Editing a nanobody against a phosphatase-like domain

The target is the beta-lactamase hydrolase-like protein phosphatase-like domain-containing protein from Pseudomonadota.

Target sequence: MSDFRPLSAQFSVAPQIGIEDVAEAKAQGFALVINNRPDGEEPAAPQGEHISTACAAEGLAYAAIPIGHAGFSHAQIDALDKLLASATGPILAYCRSGTRSTHLWALTRARAGDDVGGIVDAAAKAGYDLSGLRPMLDALSGEK

Starting nanobody, numbered sequentially along the chain: EVQLVESGGGLVQAGGSLRLSCVASGITSNVYNMAWYRQPPGNERDWVATIWGEIIFYADSVKGRFTVSRDNAKNTLYLQMNSLEPEDTATYYCWDYDTKIWGQGTLVTVSS

Computed backbone of the complex, before any changes:
């Protein structure tokens, strides 16, 4: 059973997905799947090409924004920001547990000026604790 | 098991500079996703700065005076503190976001 965790009306995160999850994402009305895992991170899991092919077969858009364990870059935030601005429907982003996907979303929305309390609350409702990131989210929000 | 050891604290006059180090040790240890915090005497631990991958964040109170850097080959995180003020007096701690481990702290005293 698919484990899609909404952060907003337009953005959900998930742990590693499989081919059957791509079909479910289409059925639920998602327009774009974002892969936040670097290829080869878990060789037994479906790699990006596998998910991309499944998305194409379902008529879903696919993008990759790999996030490794060495942290985040401004380029990754810029990439998600562009995808959010051009999206034609809801987005599903995944990594191993959904945590990196949630972190990228939170950084992107804080930099865009969304209420940091609302970001933290939305993540908590989805099962992701952003309390340790609060100072960074506040700092990004203040840069605007 | 990962350990973090801070050093470089001491007594310095206002307007002076210090460089703190935080050395990470243990199997698979790294300094990719780290923070500096400080605890003034009798007060709560306050966030100072974070380096998270390529992104660096600073608290407003230290922007322009403090600089975070790291040396991955030495597994060491640095905090360069310039233009020190008496209000910077605190025990400084490093924090690892991945392992959720605190260092033991290094004391900085800024005299007027």
């Amino acid at each position: 059973m698919s484990d899609f965790r909404p952060l907003s009306a337009q953005f959900s995160v998930a742990p590693q997905i499989g081919i059957e999850d791509v079909a479910e994402a289409k059925a639920q009305g998602f327009a774009l799947v974002i892969n936040n895992r670097p290829d080869g991170e878990e060789p037994a899991a479906p790699q990006g090409e596998h998910i991309s092919t499944a998305c194409a077969a379902e008529g879903l858009a696919y993008a990759a924004i790999p996030i490794g364990h060495a942290g985040f870059s401004h380029a990754q935030i810029d990439a998600l920001d562009k995808l959010l601005a051009s999206a034609t429907g809801p987005i599903l982003a995944y990594c191993r547990s959904g945590t990196r996907s949630t972190h990228l979303w939170a950084l992107t929305r804080a930099r865009a000026g969304d209420d940091v309390g609302g970001i933290v609350d939305a993540a908590a409702k989805a099962g992701y604790d952003l309390s340790g990131l609060r100072p960074m989210l506040d700092a990004l929000s203040g840069e605007k | 098991e990962v350990q973090l050891v801070e050093s470089g604290g001491g007594l310095v006059q206002a307007g002076g500079s210090l460089r703190l180090s935080c050395v990470a040790s243990g199997i698979t240890s790294n300094v990719y996703n780290m923070a500096w915090y400080r605890q003034p005497p009798g007060n709560e631990r306050d966030w100072v700065a974070t380096i998270w991958g390529e992104i660096i964040f600073y608290a407003d109170s230290v922007k322009g005076r403090f600089t975070v850097s790291r040396d991955n080959a030495k597994n060491t995180l640095y905090l360069q503190m310039n233009s020190l003020e008496p209000e910077d007096t605190a025990t400084y701690y490093c924090w690892d976001y991945d392992t959720k481990i605190w260092g033991q702290g290094t004391l900085v005293t800024v005299s007027s």

All structures here, and all verdicts on whether binding rises, falls or holds, are computed rather than measured.

The starting nanobody is the first template, the design to which edits are made. Its Tyr32, in CDR1, rests against target Ala70. Should we expect Tyr32Arg to leave binding intact, or change it?

Predicted binding changes for the worse, and the template stays. The variant cannot be placed reliably on the target, so contacts offer no explanation, though a flexible, charged arginine may cover an alanine less well than a ring does.

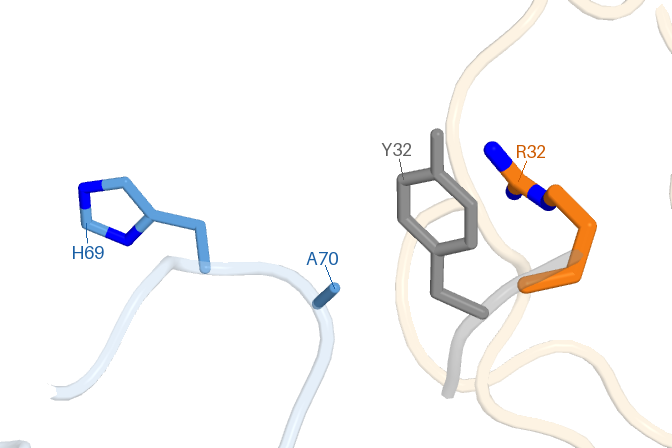
Tyr32Arg near target His69 and Ala70, with the old side chain gray, the new one orange and target residues blue. In every panel, a dashed line is a polar contact in that particular model; the text counts only contacts that most of the models share.

Binder Ile55, in CDR2, lies along target Phe72, Ser73 and His74. What does Ile55Leu do to complex formation?

Complex formation is predicted to be strongly favoured, and this variant becomes the template. Leu55 keeps those neighbours and also reaches target Ile77. Leucine branches farther from the backbone than isoleucine, which probably puts the same hydrophobic bulk where it fits better.

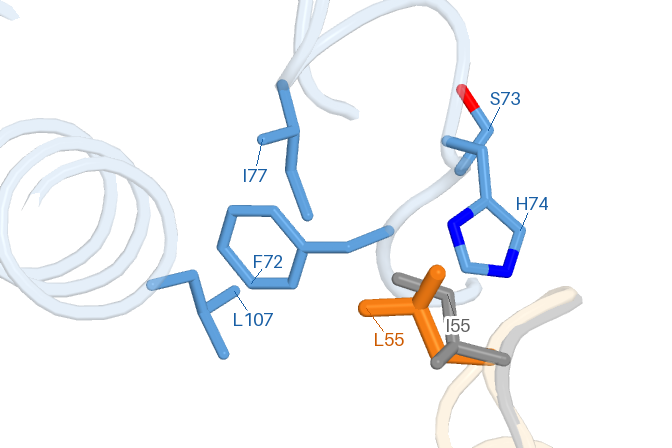
Ile55Leu with target Phe72, Ser73, His74, Ile77 and Leu107.

Binder Tyr32 touches target Ala70, the new leucine meets target Phe72 to His74 and Ile77, and binder Phe57 covers target Met136, Ala139 and Leu140. Is the interaction likely to be reinforced by Tyr32Leu + Leu55Phe + Phe57His?

No, it is likely to be badly undermined, and the edits are dropped. Binder Leu32 finds no lasting partner, the new phenylalanine adds target Met136 and Leu140, and the histidine trades target Leu140 for Glu143. A new hydrogen bond from binder Glu54 to the backbone of target His74 evidently does not compensate. This round cannot divide the blame among the edits.

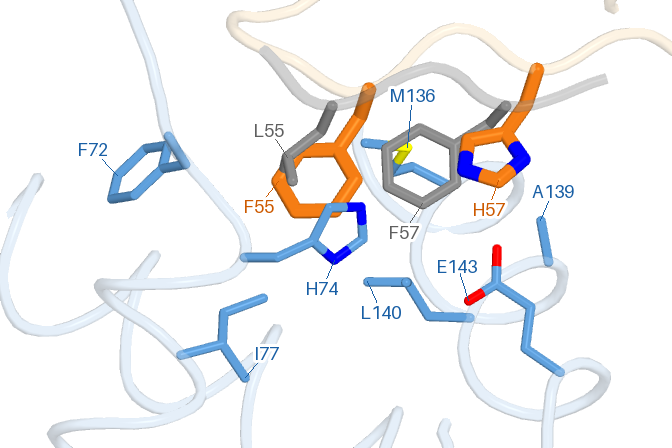
Leu55Phe + Phe57His with target Phe72, His74, Ile77, Met136, Leu140 and Glu143.

The template's Phe57 still sits on target Met136, Ala139 and Leu140. Would Phe57Ile alone preserve binding, or alter it?

It alters predicted binding for the better, and Ile57 joins the template. The isoleucine retains target Met136 and Leu140, while binder Trp47 gains target Met136 and Ala139, and binder Trp52 gains a backbone hydrogen bond with target Phe72. Binder Tyr97 leaves target Met136. A smaller side chain may let its neighbours settle closer.

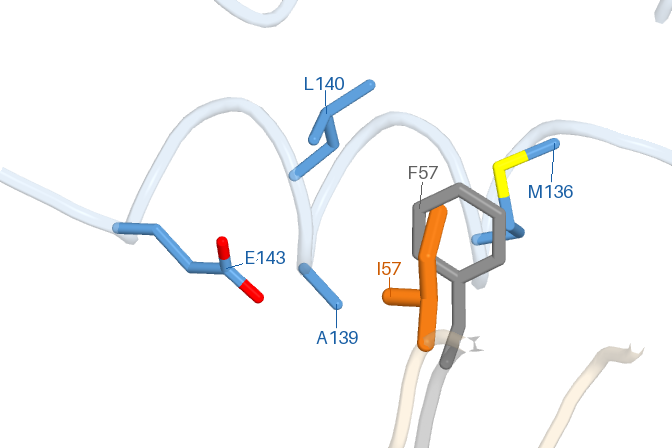
Phe57Ile with target Met136, Ala139, Leu140 and Glu143.

Binder Trp52 nestles among target Phe72, His103, Leu107, Leu133 and Met136. Binder Glu54 touches target Ser73, and both binder residues make backbone hydrogen bonds with target Phe72. With binder Tyr32 still on target Ala70, how does Tyr32Phe + Trp52Phe + Glu54Pro affect complex formation?

The complex is predicted to be strongly disfavoured, so the template stands. Binder Phe32 has no stable contact, binder Phe52 misses target His103 and Leu107, and binder Leu55 slips off target Ser73 and Ile77. The backbone hydrogen bond at binder position 54 also disappears. Proline lacks an amide hydrogen and restricts the backbone, making it a plausible culprit, but its effect is not isolated.

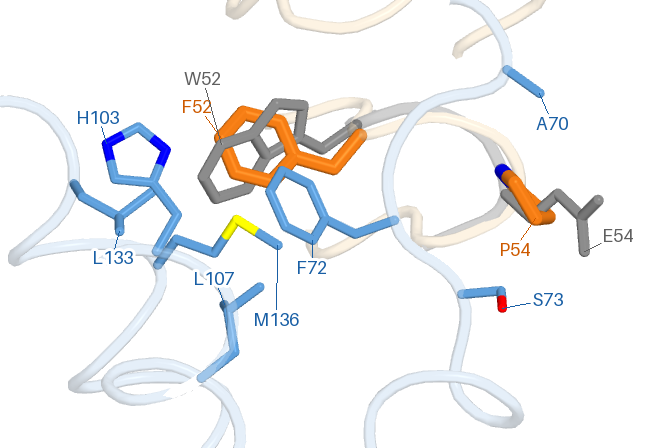
Trp52Phe + Glu54Pro with target Phe72, Ser73, His103, Leu107, Leu133 and Met136.

Binder Gly53 grazes target Ala70, Gly71 and Phe72. Binder Leu55 contacts target Phe72 to His74, Ile77 and Leu107, with a backbone hydrogen bond to that phenylalanine, and binder Tyr97 leans on target Leu133. Is Gly53Leu + Leu55Ser + Tyr97Trp likely to strengthen the interaction?

No, a much weaker interaction is predicted, and nothing is kept. No dependable binding arrangement emerges. Crowding at the glycine and loss of the leucine's hydrophobic surface are both possible causes.

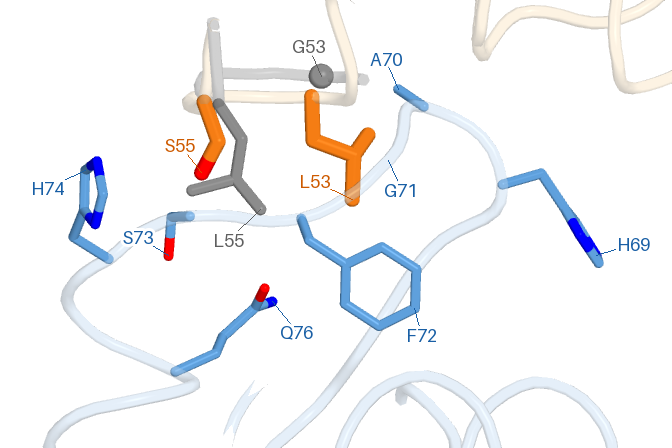
Gly53Leu + Leu55Ser laid onto the template's pose, with target His69 to His74 and Gln76.

Binder Gly53 only brushes the target loop from Ala70 to Phe72. Should we expect Gly53Asn by itself to leave binding intact, or change it?

Modelled binding becomes far worse, and glycine stays. There is no trustworthy pose to inspect. The position may lack room for a side chain, or CDR2 may need backbone angles that glycine adopts most easily.

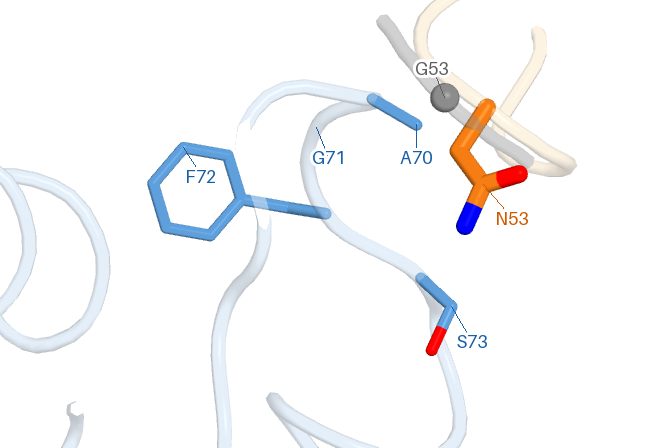
Gly53Asn with target Ala70, Gly71, Phe72 and Ser73.

Binder Trp52 occupies the site formed by target Phe72, His103, Leu107, Leu133 and Met136. Binder Ile56 has no regular partner, and binder Ile57 meets target Met136 and Leu140. What is the outcome of Trp52Phe + Ile56Thr + Ile57Ala for complex formation?

Complex formation is predicted to be favoured, and all three edits enter the template. This time binder Phe52 reaches all the tryptophan's neighbours, though without its backbone hydrogen bond. Binder Ala57 holds target Met136, which binder Thr56 skims and binder Leu55 now joins. Binder Trp95 gains target Gly132, and binder Tyr32 meets target His69 as binder Asn33 loses its hydrogen bond there. Binder Trp47 gives up target Met136 and Ala139. Smaller side chains may let the surfaces reseat more snugly, but no single edit can take the credit.

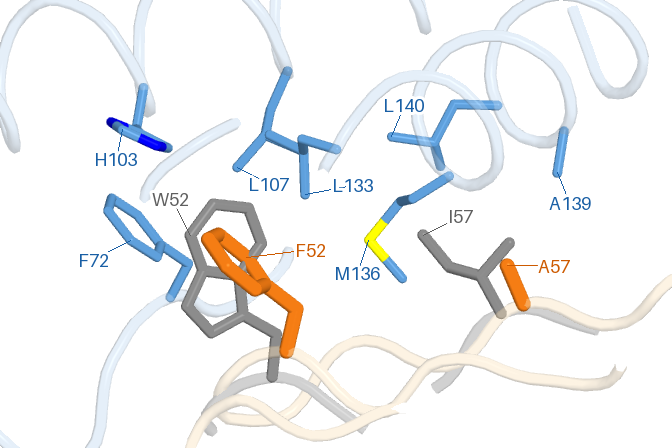
Trp52Phe + Ile57Ala with target Phe72, His103, Leu107, Leu133, Met136 and Leu140.

Binder Phe52 now spans target Phe72, His103, Leu107, Leu133 and Met136. Is the interaction likely to be reinforced by Phe52Leu?

No, it is likely undermined, and phenylalanine is retained. The leucine reaches only target Leu133 and Met136. It is hydrophobic too, but apparently lacks the length and breadth to bridge the site.

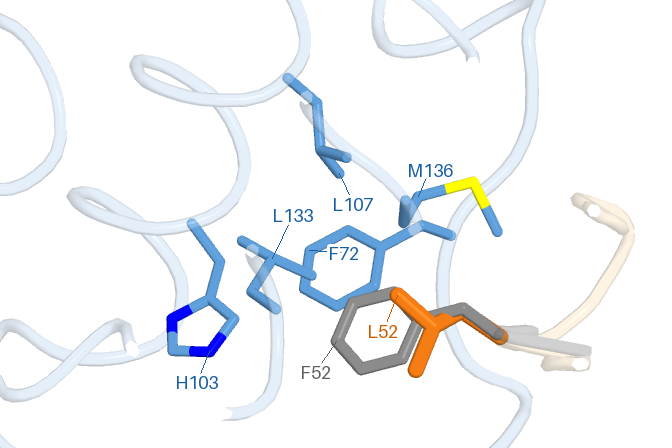
Phe52Leu with target Phe72, His103, Leu107, Leu133 and Met136.

Binder Leu55 fits against target Phe72 to His74, Ile77, Leu107 and Met136. Does Leu55Phe on its own leave binding as it is, or change it?

Computed binding falls steeply, so leucine remains. The ring gains target Leu140 but loses target Leu107, and binder Glu54 again bonds to the backbone of target His74. The site probably suits a compact, branched shape better than a flat ring, whatever new contacts the ring brings.

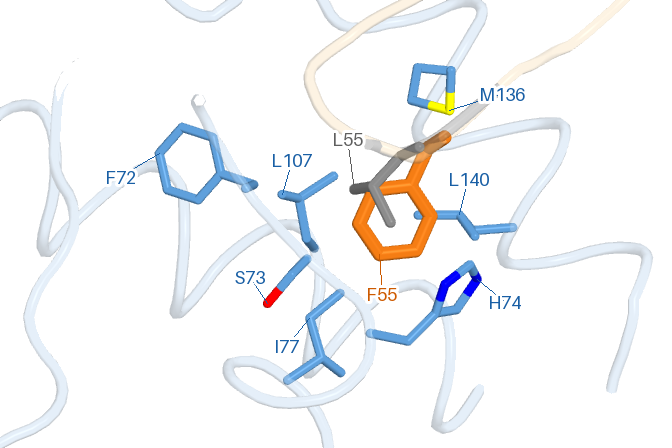
Leu55Phe with target Phe72, His74, Ile77, Leu107, Met136 and Leu140.

Binder Gly53 lightly meets target Ala70 to Phe72, as binder Thr56 does target Met136. Binder Tyr97, in CDR3, now lies against target His103, Gly132 and Leu133, hydrogen bonding to the histidine. How does complex formation respond to Gly53Leu + Thr56Phe + Tyr97Arg?

It is predicted to be heavily disfavoured, and the template is unchanged. The variant has no well-defined placement. Losing the glycine could be enough, given the asparagine result, so little can be concluded about the other edits.

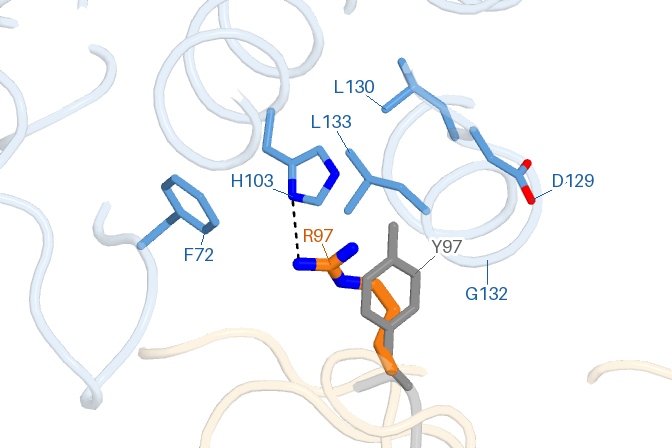
Tyr97Arg with target Phe72, His103, Asp129, Leu130, Gly132 and Leu133.

Binder Gly53 makes only glancing contact with target Ala70, Gly71 and Phe72. Is Gly53Ala, which adds a methyl group, likely to reinforce the interaction?

No, it is likely to undermine it severely, and the edit is discarded. The alanine does press against target Gly71 and Phe72, so lost contacts do not explain the result. That even a methyl costs so much suggests very tight spacing or a loop shape that depends on glycine.

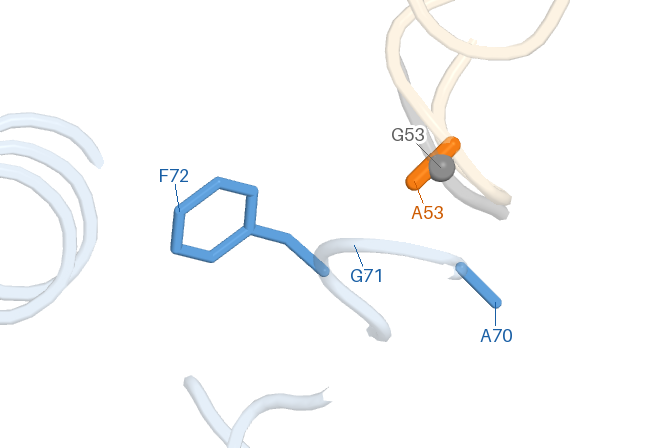
Gly53Ala with target Ala70, Gly71 and Phe72.

Binder Phe52 and Leu55 share target Phe72, Leu107 and Met136 among their partners, while binder Tyr97 bonds to target His103. Should we expect binding to hold steady or shift with Phe52Ile + Leu55Gly + Tyr97Ile?

It is predicted to shift sharply for the worse, and none of the edits is adopted. No credible pose results. Removing both rings and the leucine side chain presumably strips away much of the hydrophobic fit, though the separate costs are unknown.

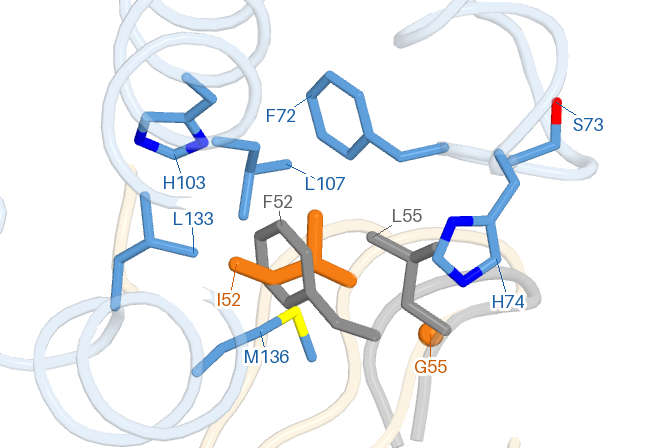
Phe52Ile + Leu55Gly with target Phe72, His74, His103, Leu107, Leu133 and Met136.

Binder Trp95, in CDR3, rests on target Gly132. What would Trp95Tyr do to complex formation?

The complex is predicted to be much less favoured, and tryptophan stays. The tyrosine makes no persistent target contact, and binder Tyr97 loses both its hydrogen bond and its packing with target His103. The larger indole may cover the surface that glycine leaves open while also holding CDR3 in position.

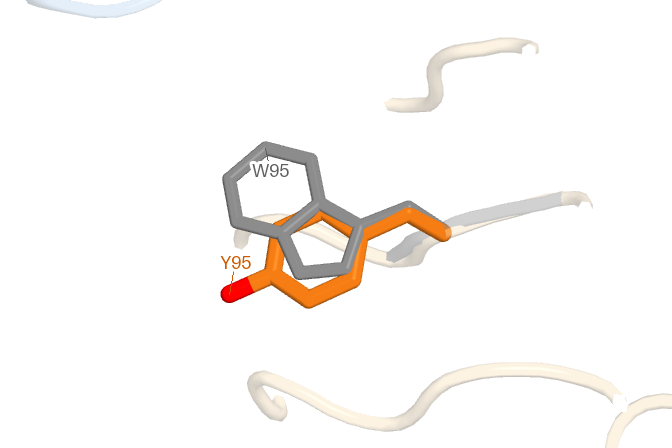
Trp95Tyr with the template laid onto the variant's pose and no target residue close enough to draw.

Binder Phe52 still bridges target Phe72, His103, Leu107, Leu133 and Met136. Is Phe52Met likely to tighten the interaction?

No, it is expected to weaken it, and the template holds. Methionine keeps target Phe72, Leu133 and Met136 but, like leucine, misses target His103 and Leu107. A flexible chain seems a poor substitute for a broad aromatic face.

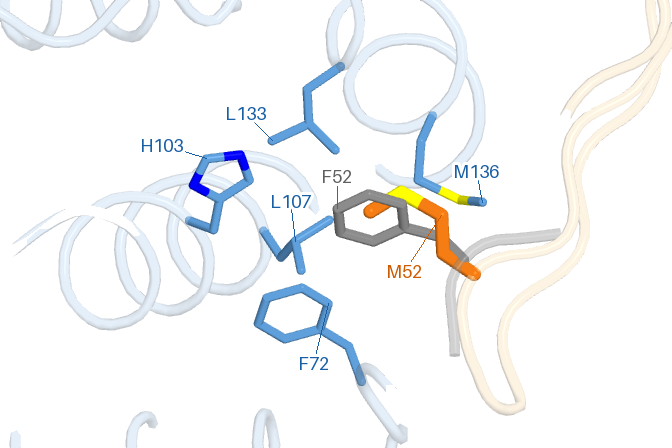
Phe52Met with target Phe72, His103, Leu107, Leu133 and Met136.

Binder Gly53 skirts target Ala70 to Phe72. Binder Glu54 touches target Ser73 and pairs backbones with target Phe72, and binder Leu55 meets target Phe72 to His74, Ile77, Leu107 and Met136. Will Gly53Ala + Glu54Phe + Leu55Arg leave binding intact, or change it?

Predicted binding is far worse, and the edits are set aside. The nanobody finds no convincing position. The alanine was already very costly alone, and putting a charge among hydrophobic neighbours may add to the damage.

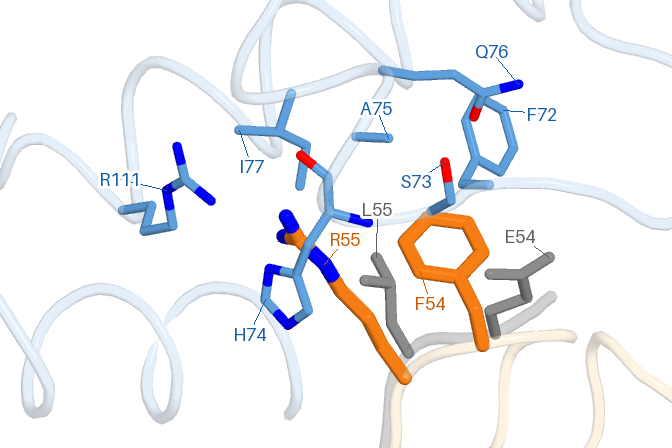
Glu54Phe + Leu55Arg laid onto the template's pose, with target Phe72 to Ile77 and Arg111.

The ring of binder Phe52 contacts target Phe72, His103, Leu107, Leu133 and Met136. How does complex formation fare with Phe52Pro?

It is predicted to be strongly disfavoured, and the edit is not kept. Proline touches only target Leu133 and Met136, and the nanobody shifts. Binder Tyr32 moves from target Ala70 to Gly71, binder Trp95 leaves target Gly132, and binder Tyr97 loses its hydrogen bond to target His103. Proline probably both underfills the site and distorts CDR2, which would explain why it fares worse than leucine or methionine.

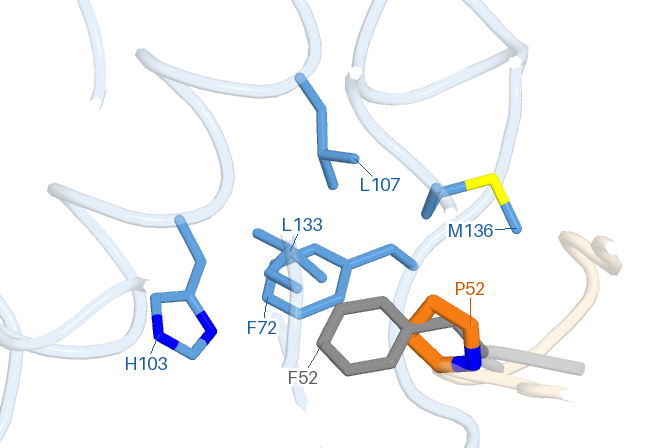
Phe52Pro with target Phe72, His103, Leu107, Leu133 and Met136.

The best design carries Trp52Phe + Ile55Leu + Ile56Thr + Phe57Ala relative to the start. Its interface is modelled with confidence, and it is predicted to bind far better than the starting nanobody.

Final sequence: EVQLVESGGGLVQAGGSLRLSCVASGITSNVYNMAWYRQPPGNERDWVATIFGELTAYADSVKGRFTVSRDNAKNTLYLQMNSLEPEDTATYYCWDYDTKIWGQGTLVTVSS

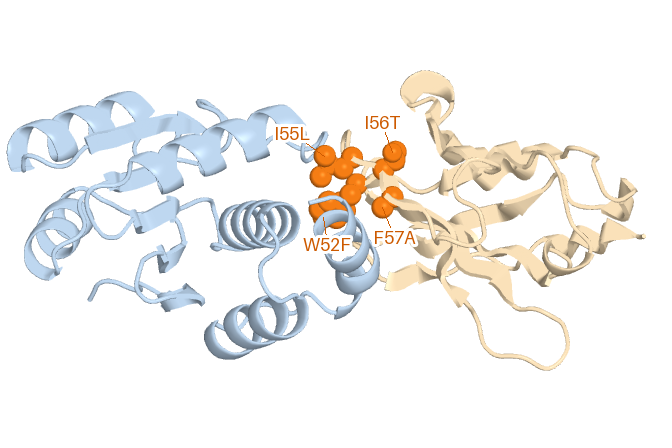
The whole final complex, with the target pale blue, the binder pale orange and side chains that differ from the start as orange spheres.

The predictions favour a binder whose CDR2 fits the largely hydrophobic patch around target Phe72, Leu107, Leu133 and Met136. Binder position 52 does best with an aromatic ring that also reaches target His103, and position 55 with leucine, which extends to target Ile77. Between them, the favoured binder keeps Gly53 and a backbone at position 54 able to hydrogen bond with target Phe72. At binder position 57, isoleucine is preferred to phenylalanine, and alanine works alongside the binder's Phe52 and Thr56. Aromatic residues complete the interface: binder Tyr32 on target His69 and Ala70, binder Trp47 on target Pro135, binder Trp95 on target Gly132, and binder Tyr97 bonded to target His103.

On the binder, the predictions argue against adding a side chain at 53, non-aromatic residues at 52, phenylalanine at 55, arginine at 32 and tyrosine at 95. Proline at 54, tiny or polar residues at 55 and replacements of Tyr97 also look risky, although that evidence comes only from combined edits.